Changing a nanobody against a Roadblock/LAMTOR2 protein

The target is a Roadblock/LAMTOR2 domain-containing protein from Bursaphelenchus.

Target sequence: MRIVESLENVIKLIPEIQSILIVDRDGVPVAGAGEEGRNRPQLTAAYATALEQANRLNIGEQESWVFQYEASQLVVLHSSPFAIFIMATPNANTGLLRQLRERLQPLLKECQLTIAEAQGTA

Starting nanobody, numbered sequentially like the target: QVQLQESGGGLVQAGGSLRLSCAASGSLSGFNPTGWYRQAPGKQRELLASIYDIGYKNYADSVKDRFTISRDNAKNTVYLQINSLKPEDTAVYYCNSRQLDPGFPLYEYWGQGTQVTVSS

Predicted complex (target, then binder):
Amino acid sequence: MRIVESLENVIKLIPEIQSILIVDRDGVPVAGAGEEGRNRPQLTAAYATALEQANRLNIGEQESWVFQYEASQLVVLHSSPFAIFIMATPNANTGLLRQLRERLQPLLKECQLTIAEAQGTA
Amino acid sequence: QVQLQESGGGLVQAGGSLRLSCAASGSLSGFNPTGWYRQAPGKQRELLASIYDIGYKNYADSVKDRFTISRDNAKNTVYLQINSLKPEDTAVYYCNSRQLDPGFPLYEYWGQGTQVTVSS
């Protein structure tokens, strides 16, 4: 129902999560919660390019990407037509974060319905 | 509609150990951590440890070497083993559970607390 409130509740469940951002297939933000999502324009712009290059490998559809940095962990969950960007502390449990792909499917369906309503009859 | 009941507290000498229990009555579903908190007089409540239904555990740095959280699914009970107790561990210990339902409302349940008193 309230997509941003739902994402905030996910962060309350897993405090190692710093932010969650949902983007469409072009990298355009759909919804987000947590620390400043607007400080991620380079990340969302890079996503479309990275997805294009990954698709050229021809080894199947990506389910998730994990980028482990010294001070952070970025988990990208692919669920067409959306992607979910999860920024977390470096010690966050990656397996727990990856499970959110399935857990968040109802929320992604809500996002899709909201977009359809904005474009006309859903 | 979930009720949490703590037990296992009491008076113990420094260096001793206790096992705290948190028994849940009612139905828990979904992606839900259960955790232990404590509150000493005049201090804020602090998170000590949590355990997720998939078995992942978290500990506060201050206690990670002395405390162990575990779950018995058959008894619907979460335990906190507290070892090498110090007088500064004296506090009321609370069990907490959070439940994220499929529509994503967040529910939070607290127990009544169990007193742990550590004498020197």

Every structure and outcome here is a computer prediction, untested by experiment.

Would ordering p.Phe104Leu, in the binder's CDR3, give us a better binder? The starting design, our first baseline, has no reliable placement on the target, so we cannot say what this phenylalanine touches. No, the prediction is a worse binder. The placement stays uncertain, though the loss of a broad aromatic surface may matter.

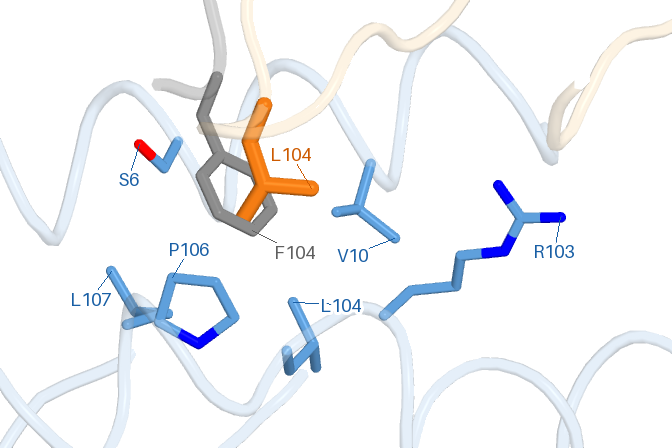
Here p.Phe104Leu appears with target Ser6, Val10, Arg103, Leu104, Pro106 and Leu107, with the old side chain gray, the new one orange and the target's residues blue. Each close-up shows one of several predicted models, with close polar atoms joined by dashes; only those that persist from model to model count as bonds in the text.

Is the p.Leu106Trp variant a stronger binder? This CDR3 leucine has no known partners either. No, it is predicted to be weaker. Tryptophan offers much more surface, but the complex remains unsettled, and no contacts explain the result.

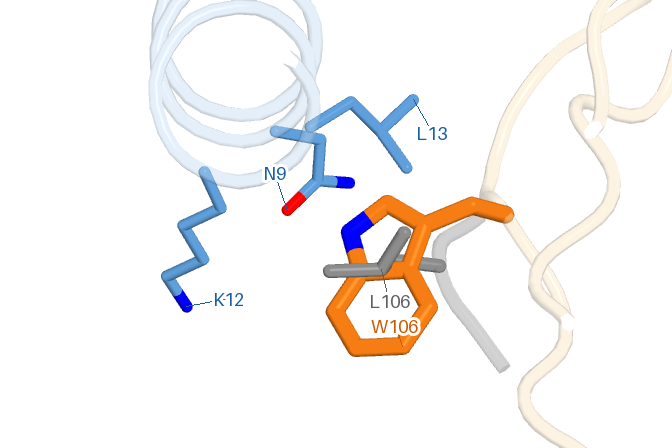
The change p.Leu106Trp is shown with target Asn9, Lys12 and Leu13.

Does p.Gly103Ser + p.Leu106Phe damage binding? Both positions lie in CDR3, without established contacts. It does; predicted binding suffers. There is still no dependable pose, and this step alone cannot tell us which change is responsible.

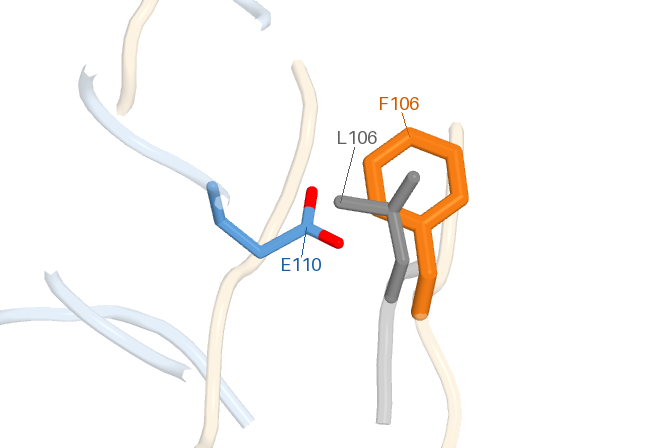
The change p.Leu106Phe is shown with target Glu110, the old binder laid onto the new pose.

Would you expect p.Tyr52Leu + p.Phe104Leu to help the binder engage? These replace aromatic residues in CDR2 and CDR3 whose partners are undefined. No, the pair should hinder engagement, and the pose remains doubtful. Since Leu104 is already unfavorable alone, we learn little about position 52.

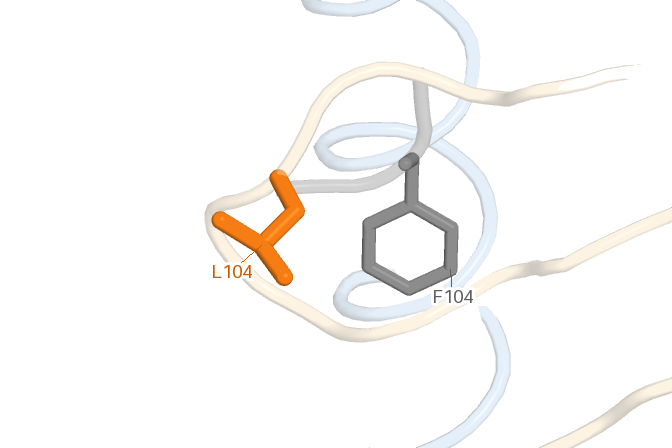
The change p.Phe104Leu is shown with the old binder laid onto the new pose and no target residue near enough to draw.

What does p.Arg98Asp do to binding? This arginine, near the start of CDR3, has no trustworthy contacts yet. It impairs predicted binding. A long, positive hydrogen-bond donor becomes a short, negative acceptor, but without a settled complex we cannot tell which property matters.

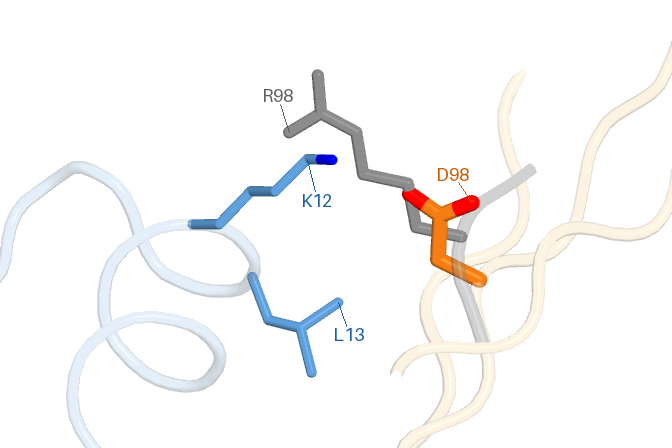
The change p.Arg98Asp is shown with target Lys12 and Leu13.

Is p.Leu106Phe, by itself, a neutral change? We start again from the leucine with no known partners. No, it is predicted to be beneficial, and it becomes the baseline. A credible pose emerges, with Phe106 against Asn9 and Lys12 on the target's first helix. A flat ring plausibly covers these side chains better than leucine, without tryptophan's bulk. This also points to Ser103 as the liability in the earlier pair, perhaps because the loop needs glycine's flexibility.

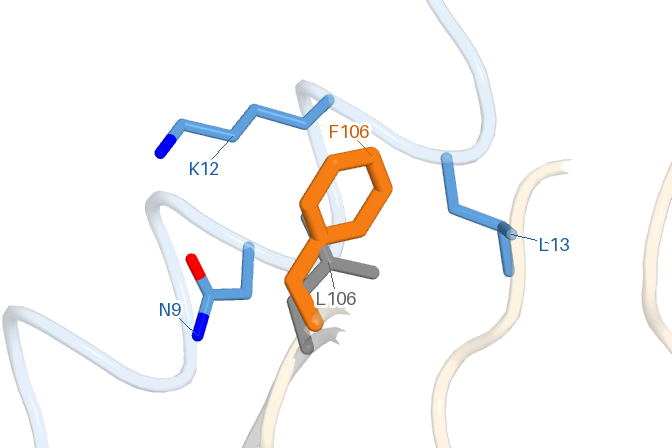
The change p.Leu106Phe is shown with target Asn9, Lys12 and Leu13.

Would p.Asn32Trp + p.Asn58Tyr be worth ordering? Asn32 in CDR1 grazes target Leu13, and Asn58 in CDR2 grazes target Glu16. No, we should expect a worse binder. The pose becomes uncertain again. Large rings may crowd places that small polar residues fit, though we cannot separate the two changes.

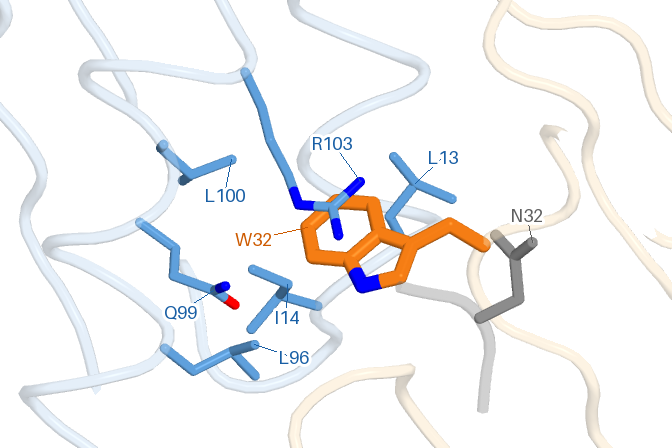
The change p.Asn32Trp is shown with target Leu13, Ile14, Leu96, Gln99, Leu100 and Arg103.

Does p.Arg98Tyr + p.Phe106Trp make a stronger binder? Arg98 hydrogen-bonds to the backbone of target Lys12, while Phe106 rests on target Asn9 and Lys12. No, it is predicted to be far weaker, with no reliable placement left. Tyrosine may not reproduce arginine's bond, and tryptophan may be too large. Either or both could be responsible.

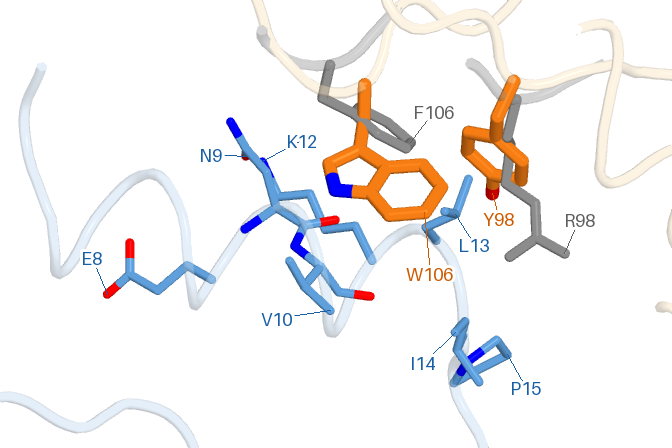
The changes p.Arg98Tyr + p.Phe106Trp are shown with target Glu8 to Val10 and Lys12 to Pro15, the variant laid onto the earlier design's pose.

Does p.Tyr56Val harm binding? This CDR2 tyrosine lies against Asn93 in a target loop. It does; predicted binding suffers badly, and the binder loses its defined position. This baseline may depend on the ring's contact, although that need not hold in other backgrounds.

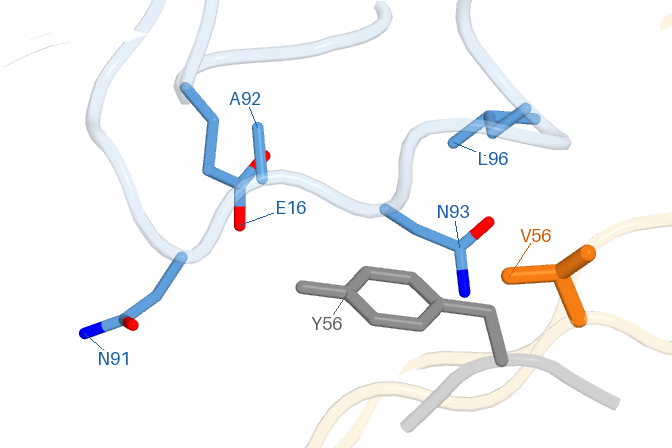
The change p.Tyr56Val is shown with target Glu16, Asn91, Ala92, Asn93 and Leu96.

Should p.Tyr56Val + p.Pro105Gly help engagement? Tyr56 again starts against target Asn93, and Pro105 in CDR3 only brushes target Asn9. Yes, the pair should help, and both changes enter the baseline. Val56 meets target Asn93 and Leu96, while Gly105 still only brushes Asn9. Glycine is all that differs from the previous variant, so it accounts for the reversal. Its contacts don't explain why; freeing the loop from proline's rigid ring may let neighboring residues settle.

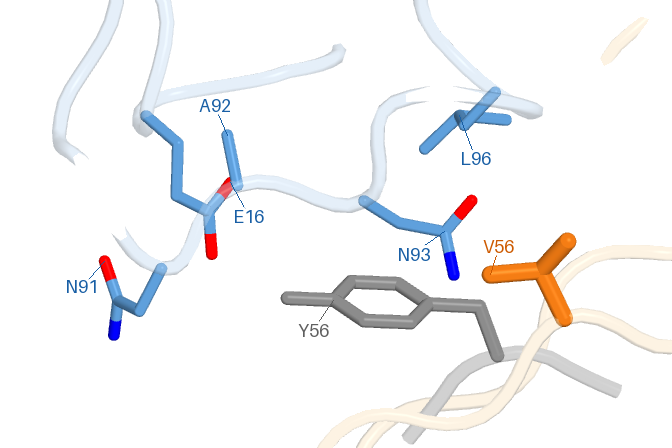
The change p.Tyr56Val is shown with target Glu16, Asn91, Ala92, Asn93 and Leu96.

What effect does p.Pro33Val have? This proline, at the end of CDR1, sits against target Leu13. It greatly enhances predicted binding and joins the baseline. Val33 touches the same leucine, but elsewhere binder Asp53 gains a salt bridge to target Arg103. Binder Arg98 loses its packing and backbone hydrogen bond with target Leu13. Valine probably keeps the hydrophobic contact while relaxing the backbone, allowing a better overall fit.

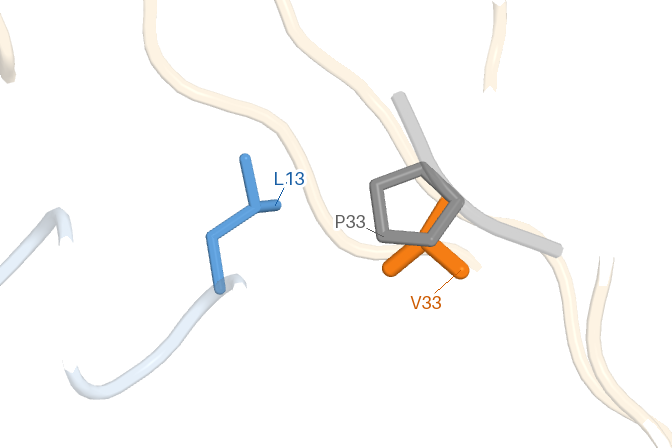
The change p.Pro33Val is shown with target Leu13.

Is p.Asp53Ile neutral for binding? This is the CDR2 aspartate paired with target Arg103. No, it is predicted to be detrimental. Isoleucine makes only glancing contact with the arginine. It has no charge to offer, so the lost salt bridge is the likely cost.

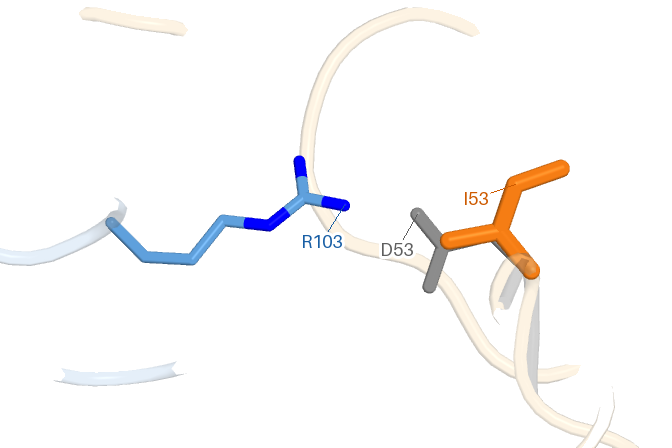
The change p.Asp53Ile is shown with target Arg103.

Would ordering p.Gly30Ser get us a better binder? This CDR1 glycine just reaches target Arg103. No, the prediction is an equivalent binder, so the baseline stands. Ser30 hydrogen-bonds to Arg103 through its backbone, but binder Phe31 loses contact with target Ile14 and Leu96. The gain and loss may cancel.

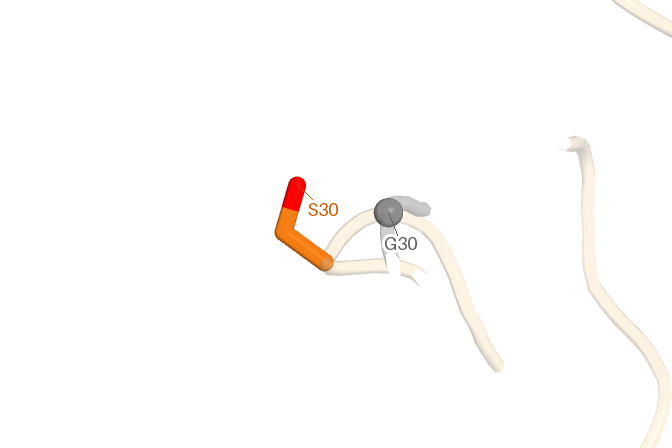
The change p.Gly30Ser is shown with no target residue near enough to draw.

Is p.Lys57Thr + p.Arg98Lys a stronger binder? Lys57 in CDR2 has no lasting target contact, while Arg98 bonds to the backbone of target Lys12. No, it is predicted to bind about as well, and neither change is kept. Thr57 also lacks a steady partner, Lys98 only skims target Lys12 and Leu13, and binder Tyr52 gains contact with Leu13. The arginine's bond thus seems dispensable here, perhaps because lysine keeps the charge or Tyr52 compensates.

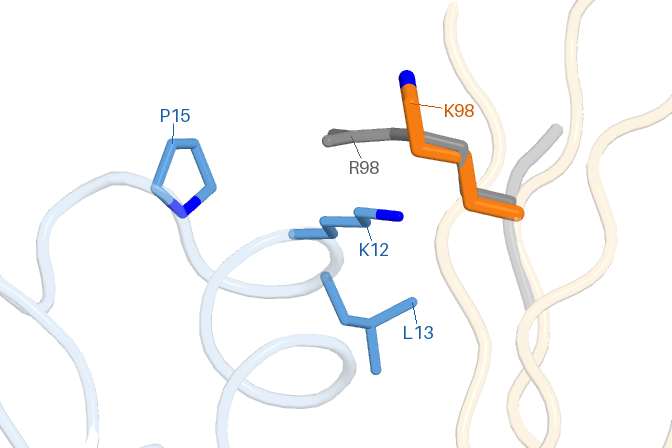
The change p.Arg98Lys is shown with target Lys12, Leu13 and Pro15.

Does p.Phe31His damage binding? This CDR1 phenylalanine nestles among target Leu13, Ile14, Leu96, Leu100 and Arg103. It does; predicted binding suffers. Histidine keeps Leu13 and Arg103 but loses the others. A smaller, more polar ring probably suits this largely hydrophobic patch poorly.

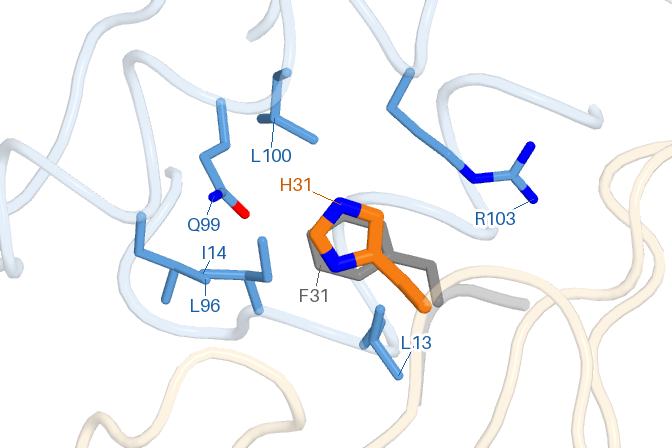
The change p.Phe31His is shown with target Leu13, Ile14, Leu96, Gln99, Leu100 and Arg103.

Would you expect p.Phe106Tyr to help? The binder's phenylalanine lies on target Asn9 and Lys12. No, predicted engagement seems unaffected, and phenylalanine stays. Tyrosine keeps both partners, suggesting that the ring does the work and these polar neighbors tolerate a hydroxyl.

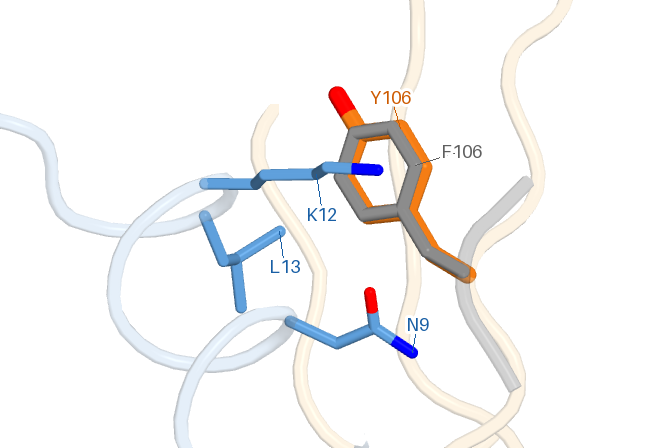
The change p.Phe106Tyr is shown with target Asn9, Lys12 and Leu13.

What does p.Val56Tyr do to binding? It restores the original CDR2 residue where valine now touches target Asn93 and Leu96. It leaves predicted binding essentially unchanged, and valine stays. Tyrosine meets the same partners. With Gly105 and Val33 present, either residue serves, which suggests that the earlier pair's gain owed more to glycine than to valine.

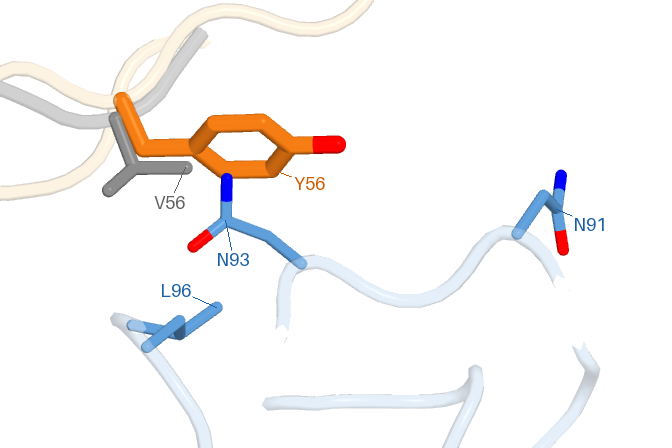
The change p.Val56Tyr is shown with target Asn91, Asn93 and Leu96.

Is p.Leu100Ile a neutral change? This CDR3 leucine contacts target Asn9, Val10 and Leu13. Yes, it is predicted to be neutral, and it is not kept. Isoleucine retains these partners, while binder Gly30 gains a backbone hydrogen bond to target Arg103 and binder Phe31 loses target Leu96. Either branched hydrophobic shape appears to fit.

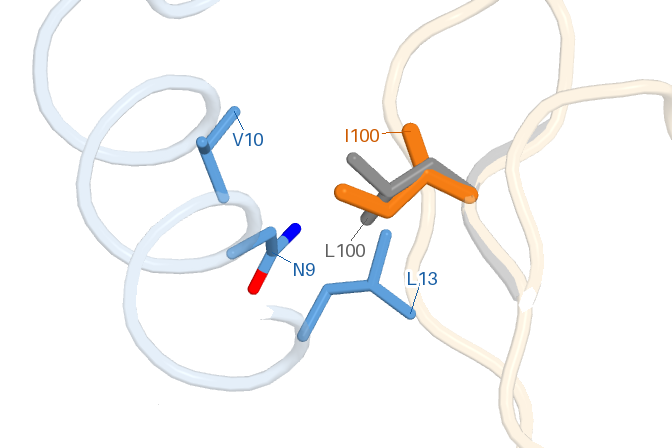
The change p.Leu100Ile is shown with target Asn9, Val10 and Leu13.

The best design is therefore p.Pro33Val + p.Tyr56Val + p.Pro105Gly + p.Leu106Phe, with a confidently modelled interface and far better predicted binding than the start.

Its sequence: QVQLQESGGGLVQAGGSLRLSCAASGSLSGFNVTGWYRQAPGKQRELLASIYDIGVKNYADSVKDRFTISRDNAKNTVYLQINSLKPEDTAVYYCNSRQLDPGFGFYEYWGQGTQVTVSS

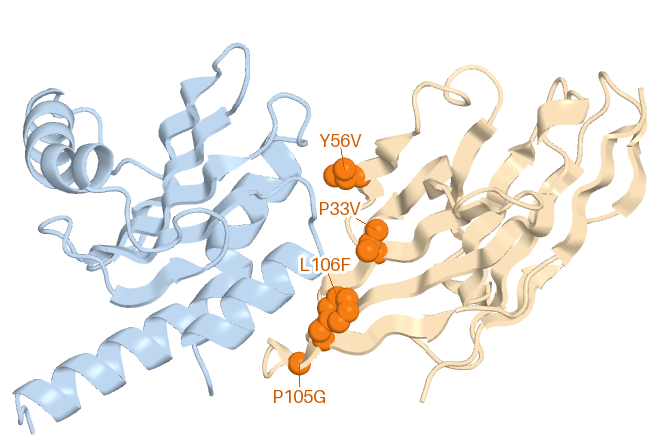
The whole final complex is shown with the target pale blue, the binder pale orange and the side chains that differ from the start as orange spheres.

So what does this target want? The predictions favor hydrophobic cover over its first helix and the helical stretch from Leu96 to Leu107. On the binder, that means phenylalanine at 31, valine at 33 and leucine or isoleucine at 100, all meeting target Leu13. Binder Phe104 spans target Ser6, Val10, Leu104, Pro106 and Leu107, and its backbone bonds to Asn9. At binder position 106, phenylalanine or tyrosine suits target Asn9 and Lys12.

In CDR2, the modelled Tyr52 bonds to the backbone of target Leu13 and touches Ile14 and Leu96, while Ile54 covers target Leu96 and Gln99. Binder position 56 takes valine or tyrosine in the final background. The predictions also favor aspartate at binder position 53, facing target Arg103, and arginine or possibly lysine at 98, beside target Lys12.

In the binder's loops, they favor glycine at 103 and 105 and valine over proline at 33. They argue against histidine at 31, isoleucine at 53, and large rings at 32 and 58 together. Aspartate at 98, leucine at 104 and tryptophan at 106 also look best avoided, although each was tried alone only before the binder had a dependable pose.